The target is Armadillo like helical domain containing 2, from Anolis, or possibly one domain of it.

Target sequence: VEMRIRWPFQLLHWNSQQSMMIMGNVFTILRSWYYTHIKETEEPPLKLIDPIFHHHKIKTYGNYLRNTEQPMEERARAALYIGLLAYTGGVRAAGLASEYIKDMTDILLMPETNGKESIDVLKGLCSVCYINYTNQDVAKDHHLAEVLIAYLDEDENSPDADPDIILVKFWVCYLMTVLCCNNVPFIKLLHEMGGQMLENKLETLCYLEWLGWPRNYAELMVSLLGYKKTNIQLDLGGKD

Starting nanobody, numbered sequentially along the chain: EVQLVESGGGLVQAGGSLRLSCVASGIRVSLAVMAWYRQPPGNERDWVATILASITDYADSVKGRFTVSRDNAKNTLYLQMNSLEPEDTATYYCWDELNTIWGQGTLVTVSS

The two are predicted to dock like this:
């Protein structure tokens, strides 16, 4: 039996301003992180010609990200910094960061990655993929959708659950929103792959308080995926 | 870096049961797309079952008889095989779809 889907955003094309209105307050926080932790380490101009802003820093943090001798905390932080450099460096910097999307996704799968580290990597992936259709496609090709679905399925009520598991799931919902922004193929992928399990998990997160967040991104994902519940009148009169 | 080690294979009588294990390292089984395949003697590998999060799917030939599950604390994937038939005889492989990595396989022989 095929589930009925409401697609309020399926035929809509979000322009850059609409995307910024929906997503932008979270990126204001991420931009502040850039100025606090990365911008102040920049030196005066070296007179070196760098055709892509942040090129050398992105490569440097890429090496840290890939260095399996580094503590996972430092590797996850490198993912965050690559994302912030990509976001602040323009579309060509985001293009350079594209090669690290697989490495960031792989870190989310590793047994030693804890919730705080996962959040840093998720922030990095949000920043690399924000308003960047090419990087969203790269993330799809490296199976980020599957990883995010599995993250939402983790049992937050387990006595062994990471203390940050709810915040991790909030960042997963936000990243899903970034990946689905103006990306109907990604919306369809999540809907088809996640099915009822994804709907149930998102609904649970909808009823939590999203303190400190500009909106409930689980609720937004329910709407984008067409899972929104109708009233008791389950006819087609309210559709169209 | 990711490694999968199957165990639990052996000789079993038709109608019997057997549980296979796949211990993973380098990846969290709970977050991966994991699958079981089997290769009957002289044949190609056939898909048996897949698990992603709490979503499971099975080949028609094993539905109702085989159950895939995992133990996240042990980072281990299981295949519970019940009502075994001689045609279930095969080398069973654990598969990590995201990293495209196979285990070494474990032989299951079902005697009539």
């Amino acid at each position: 039996v095929e589930m009925r889907i409401r697609w309020p955003f399926q035929l809509l094309h979000w322009n850059s301003q609409q995307s910024m209105m929906i997503m932008g307050n979270v990126f204001t926080i991420l931009r502040s992180w850039y100025y606090t932790h990365i911008k102040e380490t920049e030196e005066p101009p070296l007179k070196l010609i760098d055709p892509i802003f942040h090129h050398h820093k992105i490569k440097t943090y890429g090496n840290y990200l890939r260095n399996t001798e580094q503590p996972m905390e430092e590797r996850a932080r490198a993912a965050l910094y690559i994302g912030l450099l990509a976001y602040t460096g323009g579309v060509r910097a985001a293009g350079l960061a594209s090669e690290y999307i697989k490495d960031m996704t792989d870190i989310l799968l590793m047994p030693e990655t804890n919730g705080k580290e996962s959040i840093d990597v998720l922030k990095g992936l949000c920043s690399v993929c924000y308003i960047n259709y090419t990087n969203q496609d790269v993330a799809k090709d490296h199976h980020l959708a599957e990883v995010l679905i599995a993250y939402l399925d983790e049992d937050e009520n387990s006595p062994d659950a990471d203390p940050d598991i709810i915040l991790v799931k909030f960042w997963v919902c936000y990243l899903m929103t970034v990946l689905c922004c103006n990306n109907v193929p990604f919306i369809k992928l999540l809907h088809e792959m996640g099915g009822q399990m994804l709907e149930n998990k998102l609904e649970t997160l909808c009823y939590l308080e999203w303190l400190g967040w500009p909106r409930n991104y689980a609720e937004l994902m329910v709407s984008l995926l067409g899972y929104k519940k109708t009233n008791i009148q389950l006819d087609l009169g309210g559709k169209d | 870096e990711v490694q999968l080690v199957e165990s639990g294979g052996g000789l079993v009588q038709a109608g019997g049961s057997l549980r296979l294990s796949c211990v993973a390292s380098g990846i969290r089984v709970s977050l991966a797309v994991m699958a079981w395949y089997r290769q009957p003697p002289g044949n190609e590998r056939d898909w048996v079952a897949t698990i992603l999060a709490s979503i499971t799917d099975y080949a028609d030939s094993v539905k109702g008889r085989f159950t895939v599950s995992r133990d996240n604390a042990k980072n281990t994937l299981y295949l519970q095989m019940n009502s075994l038939e001689p045609e279930d005889t095969a080398t069973y492989y654990c598969w990590d779809e995201l990293n495209t990595i196979w285990g070494q396989g474990t032989l299951v022989t079902v005697s009539s």

All structures and binding changes described here are computational predictions, and none has been checked by measurement.

In terms of predicted binding, Leu31→Ile in CDR1 is a large step backward from the starting design, which is the running best. The leucine rests against the target's Leu109, Ala150, Tyr151 and Glu154, whereas the variant has no reliable placement on the target. Isoleucine is just as hydrophobic but branches closer to the backbone, so shape probably matters here.

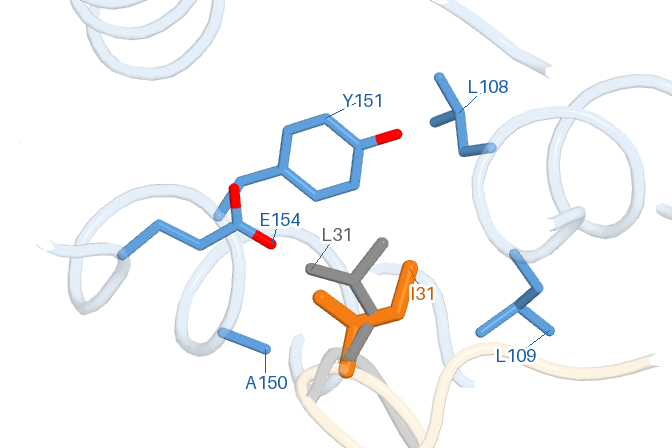
Leu31→Ile near target Leu109, Ala150, Tyr151 and Glu154, with the old side chain in gray, the new one in orange and target residues in blue. Here and below, any dashes link polar atoms that lie close in one sampled model; only those that persist from model to model count as bonds in the text.

The model suggests that Ser30→Tyr in CDR1 leaves affinity for the target far lower than before. The serine hydrogen-bonds to the target's Glu154, and with tyrosine the binding mode becomes uncertain. The hydroxyl now sits at the end of a large ring, which may be hard to accommodate.

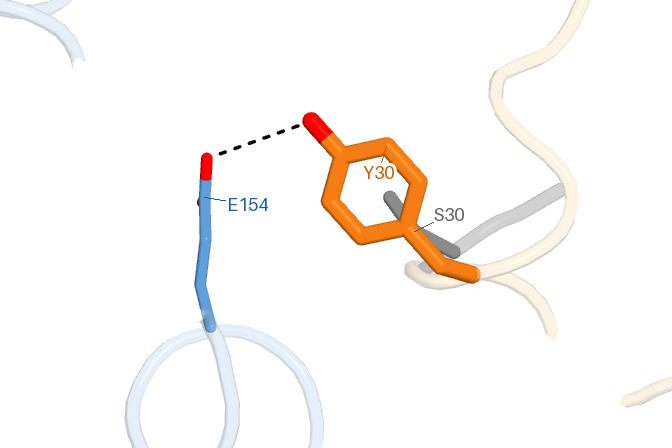
Ser30→Tyr beside target Glu154.

Relative to the running best, Ile27→Val in CDR1 makes the predicted interaction weaker. Isoleucine packs against the target's Leu109, while valine only grazes Leu109 and Pro111. One carbon shorter, it seems to lack the reach for this hydrophobic patch.

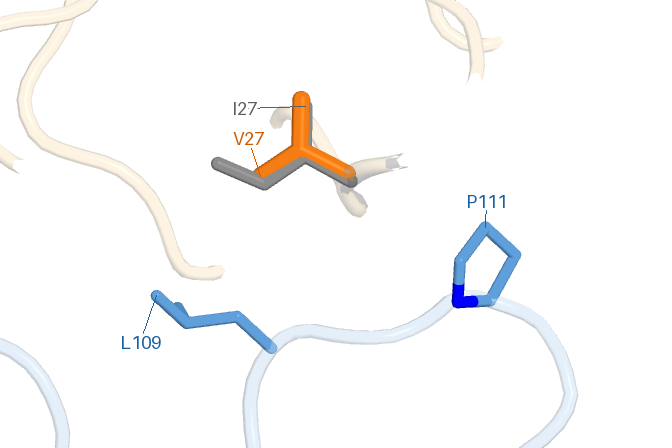
Ile27→Val with target Leu109 and Pro111.

For computed binding, Leu31→Tyr is a major setback. No dependable complex emerges to replace the leucine's fit against target Leu109, Ala150, Tyr151 and Glu154. A rigid ring with a polar tip is plausibly too much for this space.

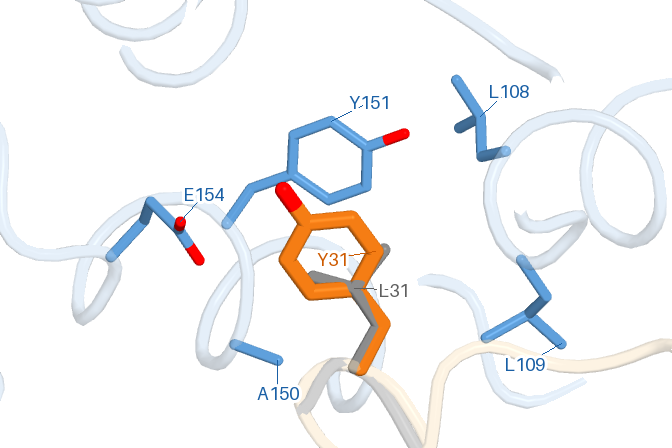
Leu31→Tyr among target Leu108, Leu109, Ala150, Tyr151 and Glu154.

The model puts affinity much lower with Ala53→Ser in CDR2. Alanine's methyl group lies against Ala150 and Asp153 on a target helix, and the serine variant cannot be placed with confidence. Even an added hydroxyl may crowd this spot, or be buried without a suitable partner.

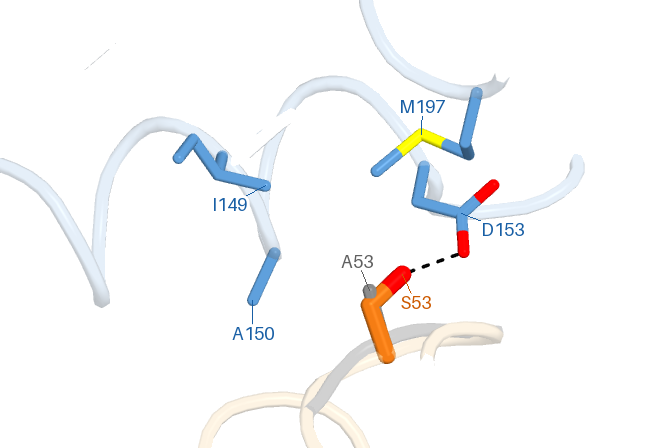
Ala53→Ser near target Ile149, Ala150, Asp153 and Met197.

Compared with the running best, Ile27→Thr + Ala32→Ile in CDR1 makes the modelled interaction far weaker. Ile27 packs against the target's Leu109 and Ala32 just brushes it, but the variant finds no convincing orientation. A shorter, more polar residue at 27 could give up packing, and a bulkier one at 32 could crowd the loop. Their effects cannot be separated. The starting design remains the running best.

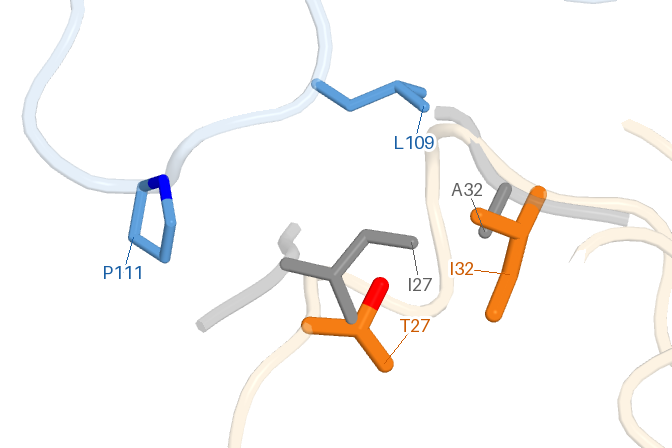
Ile27→Thr + Ala32→Ile, with target Leu109 and Pro111.

In terms of predicted binding, Leu98→His in CDR3 is a large improvement over the running best. Leucine lies against the target's Leu109 and His143. Histidine keeps Leu109, adds packing with Thr105, and hydrogen-bonds to Asp106 and the backbone of His142, while the binder's neighboring Glu97 takes up contact with His143. A ring that can both pack and hydrogen-bond appears to suit this partly polar surface. His98 is carried forward.

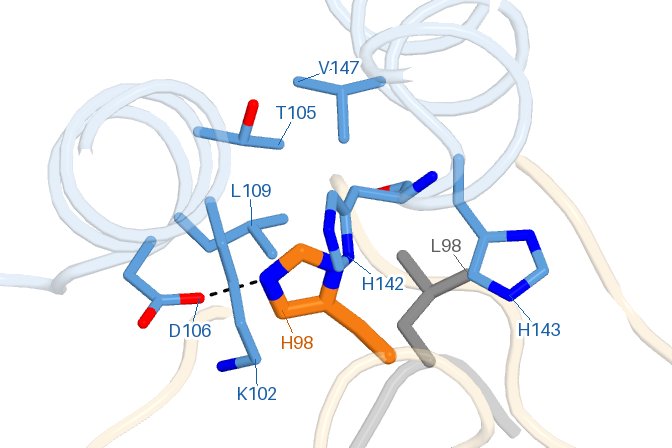
Leu98→His with target Thr105, Asp106, Leu109, His142 and His143.

The model suggests that Glu97→Leu in CDR3 leaves affinity higher than before. Both side chains pack against the target's His143. Meanwhile, the binder's His98 loses its Thr105 contact and its hydrogen bonds, so the contacts alone do not explain the gain. Removing a negative charge near the target's Glu146 may help. Leu97 joins the running best.

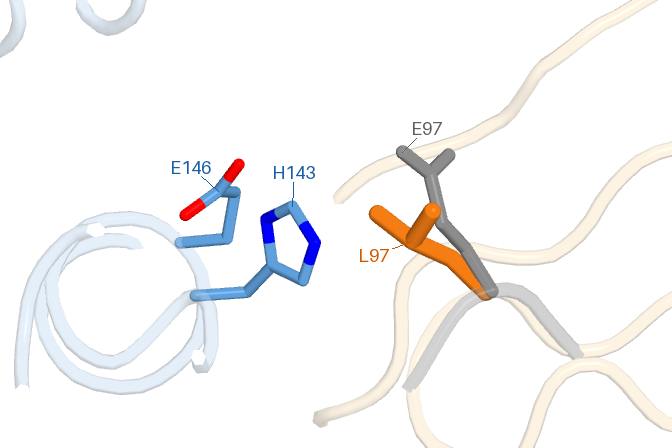
Glu97→Leu beside target His143 and Glu146.

Relative to the running best, His98→Asp makes the predicted interaction much weaker. Histidine at this stage packs against the target's Leu109, and with aspartate the model settles on no trustworthy arrangement. A short, charged side chain likely covers Leu109 less well than histidine or leucine, and the target's Asp106 and Glu146 may repel it.

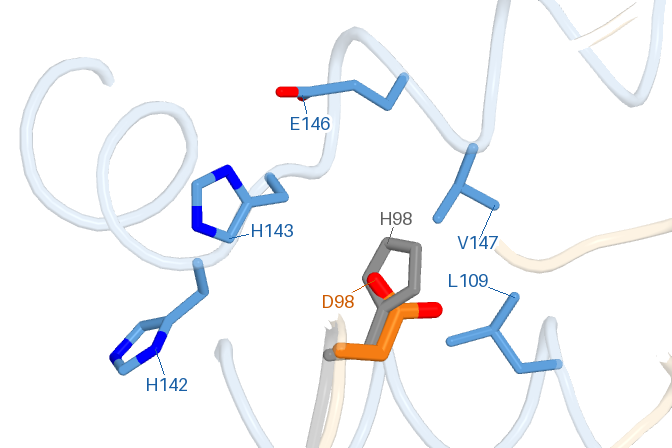
His98→Asp laid onto the earlier design's pose, near target Leu109, His142, His143 and Glu146.

For computed binding, Arg28→Pro + Leu31→His in CDR1 is a long step backward. In the running best, Arg28 forms a backbone-to-backbone hydrogen bond with the target's Leu109, lies along Met110 and Pro111, and makes a salt bridge with Glu154. Leu31 now packs against target Ala150, Tyr151 and Glu154. The variant has no reliable placement. Proline lacks both the charge and the backbone NH, and histidine puts a polar ring in leucine's place, so either could be responsible.

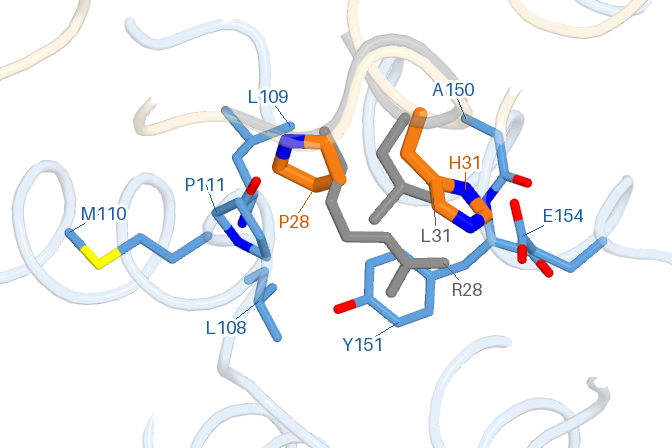
Arg28→Pro + Leu31→His laid onto the earlier design's pose, near target Leu109, Met110, Pro111, Tyr151 and Glu154.

The model leaves affinity far lower with Leu31→Thr. The leucine's packing against target Ala150, Tyr151 and Glu154 again gives way to an uncertain binding mode. Threonine is smaller, polar and branched near the backbone. Taken with isoleucine and tyrosine, it suggests that the site needs leucine's particular length and shape.

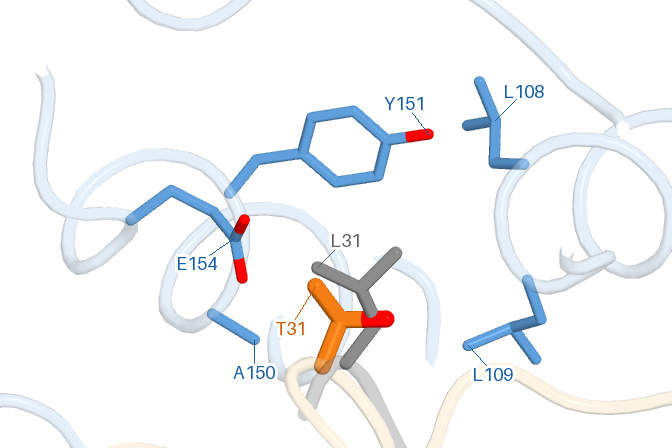
Leu31→Thr laid onto the earlier design's pose, near target Leu109, Ala150, Tyr151 and Glu154.

Against the running best, Val33→Thr in CDR1 + Thr100→Glu in CDR3 makes the predicted interaction stronger. Valine packs against the target's Glu146, whereas threonine makes only glancing contact, and the binder's Leu97 now packs against that glutamate. Position 100 has no persistent target contact before or after. The wider reach of Leu97 may contribute, but neither substitution can be credited alone. Both are carried forward.

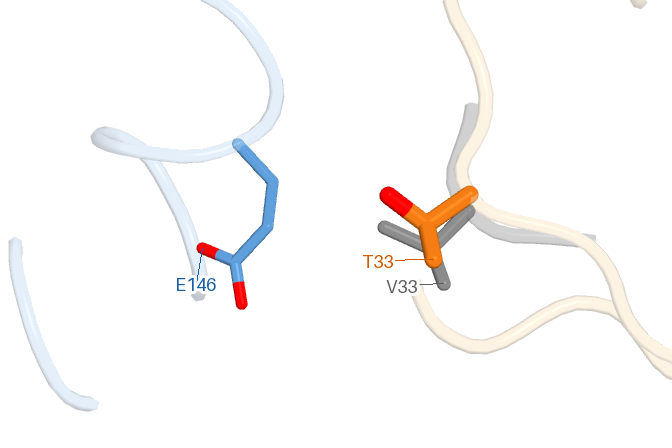
Val33→Thr beside target Glu146.

In terms of predicted binding, Ser30→Tyr on this updated background is a step backward. This time the complex is defined, and tyrosine leans on the target's Glu154 where serine made a hydrogen bond. The binder's Arg28 loses its salt bridge to Glu154 and instead hydrogen-bonds to the backbone of target Leu108, Met110 and Thr113. The ring seems to displace the arginine, and the new bonds apparently do not compensate.

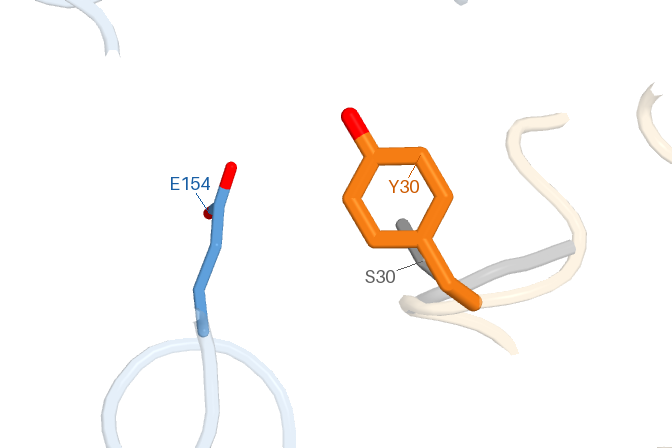
Ser30→Tyr next to target Glu154.

The model suggests that Ala53→Leu leaves affinity much lower than before. Alanine fits against target Ala150 and Asp153, but the leucine variant yields no credible complex. Since both polar serine and nonpolar leucine fare badly, limited room is the simplest explanation.

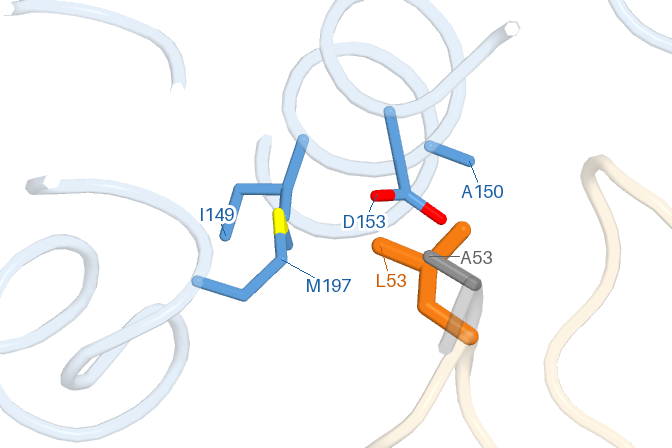
Ala53→Leu near target Ile149, Ala150, Asp153 and Met197.

Relative to the running best, Ser30→Gly makes the predicted interaction neither appreciably stronger nor weaker. The hydrogen bond to the target's Glu154 disappears, and glycine only skims Ala150. That bond therefore looks dispensable, which points to bulk as tyrosine's problem. The running best keeps Ser30.

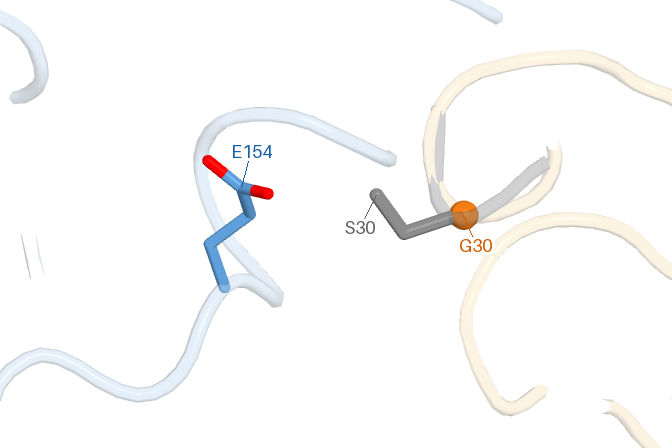
Ser30→Gly beside target Glu154.

For computed binding, Leu97→Phe is a loss relative to the running best. Leucine packs against the target's His143 and Glu146, while phenylalanine retains only a light touch on His143. The larger, flat ring probably cannot settle where the branched chain does. Leu97 stays.

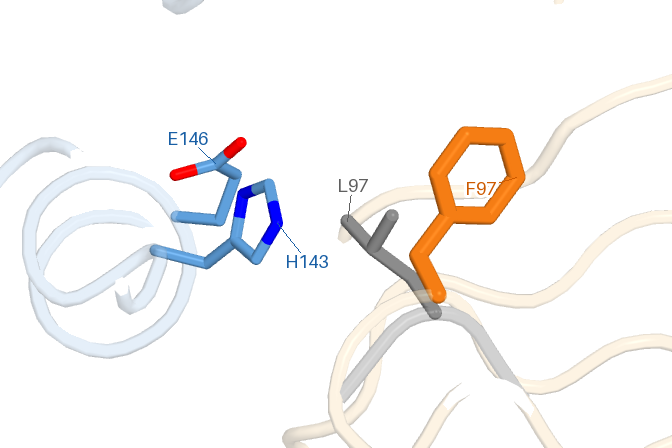
Leu97→Phe with target His143 and Glu146.

The model puts affinity far lower with Ala53→Pro + Ser54→Asp in CDR2. Ala53 sits against target Ala150 and Asp153, and Ser54 hydrogen-bonds to Asp153 through both its backbone and its side chain. The variant cannot be positioned reliably. Proline may distort the loop in a tight space, and aspartate would set one negative charge against another, but neither is tested alone.

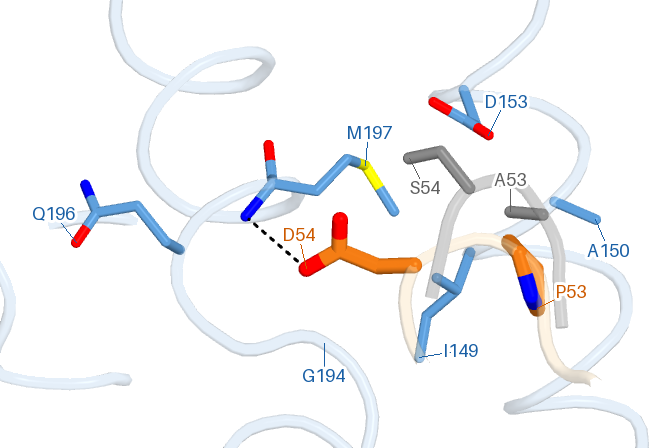
Ala53→Pro + Ser54→Asp near target Ala150, Asp153, Gly194 and Met197.

The overall best design carries Val33→Thr + Glu97→Leu + Leu98→His + Thr100→Glu. It is predicted to bind far better than the starting nanobody, with a confidently modelled interface.

Final sequence: EVQLVESGGGLVQAGGSLRLSCVASGIRVSLATMAWYRQPPGNERDWVATILASITDYADSVKGRFTVSRDNAKNTLYLQMNSLEPEDTATYYCWDLHNEIWGQGTLVTVSS

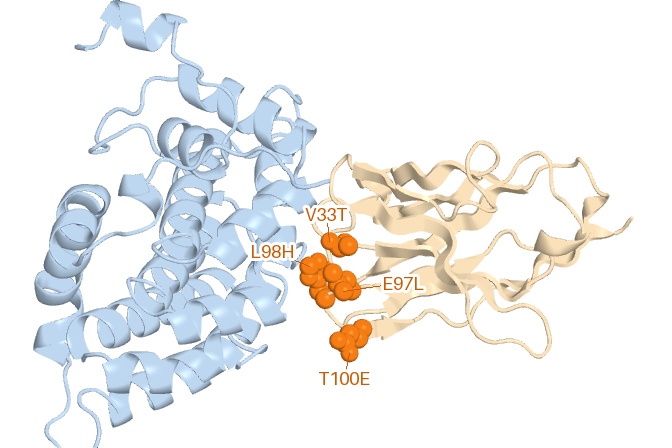
The whole final complex, with the target in pale blue, the binder in pale orange and the side chains that differ from the start as orange spheres.

The predictions favor a binder that covers the target's Leu109 and fits closely along the helical surface from Glu146 to Glu154. In CDR1, that means isoleucine's reach at 27, leucine's shape at 31 and a small residue at 30. Arg28 links to the target's Leu109 backbone and Glu154, though it is never changed alone. In CDR2, position 53 favors alanine, with Ser54 donating hydrogen bonds to the target's Asp153. The binder's Leu52 and Ile55, both untested, supply hydrophobic packing near target Met193 and Met197.

In CDR3, the predictions favor leucine at 97, against target His143 and Glu146, and histidine at 98, against target Leu109, although the histidine's hydrogen bonds do not persist. Thr33 and Glu100 are supported only as a pair. The choices to avoid, by these predictions, are a shorter chain at 27, a bulky ring at 30 or 97, a different shape at 31, anything larger than alanine at 53, and negative charge at 97 or 98 next to this acidic stretch of the target.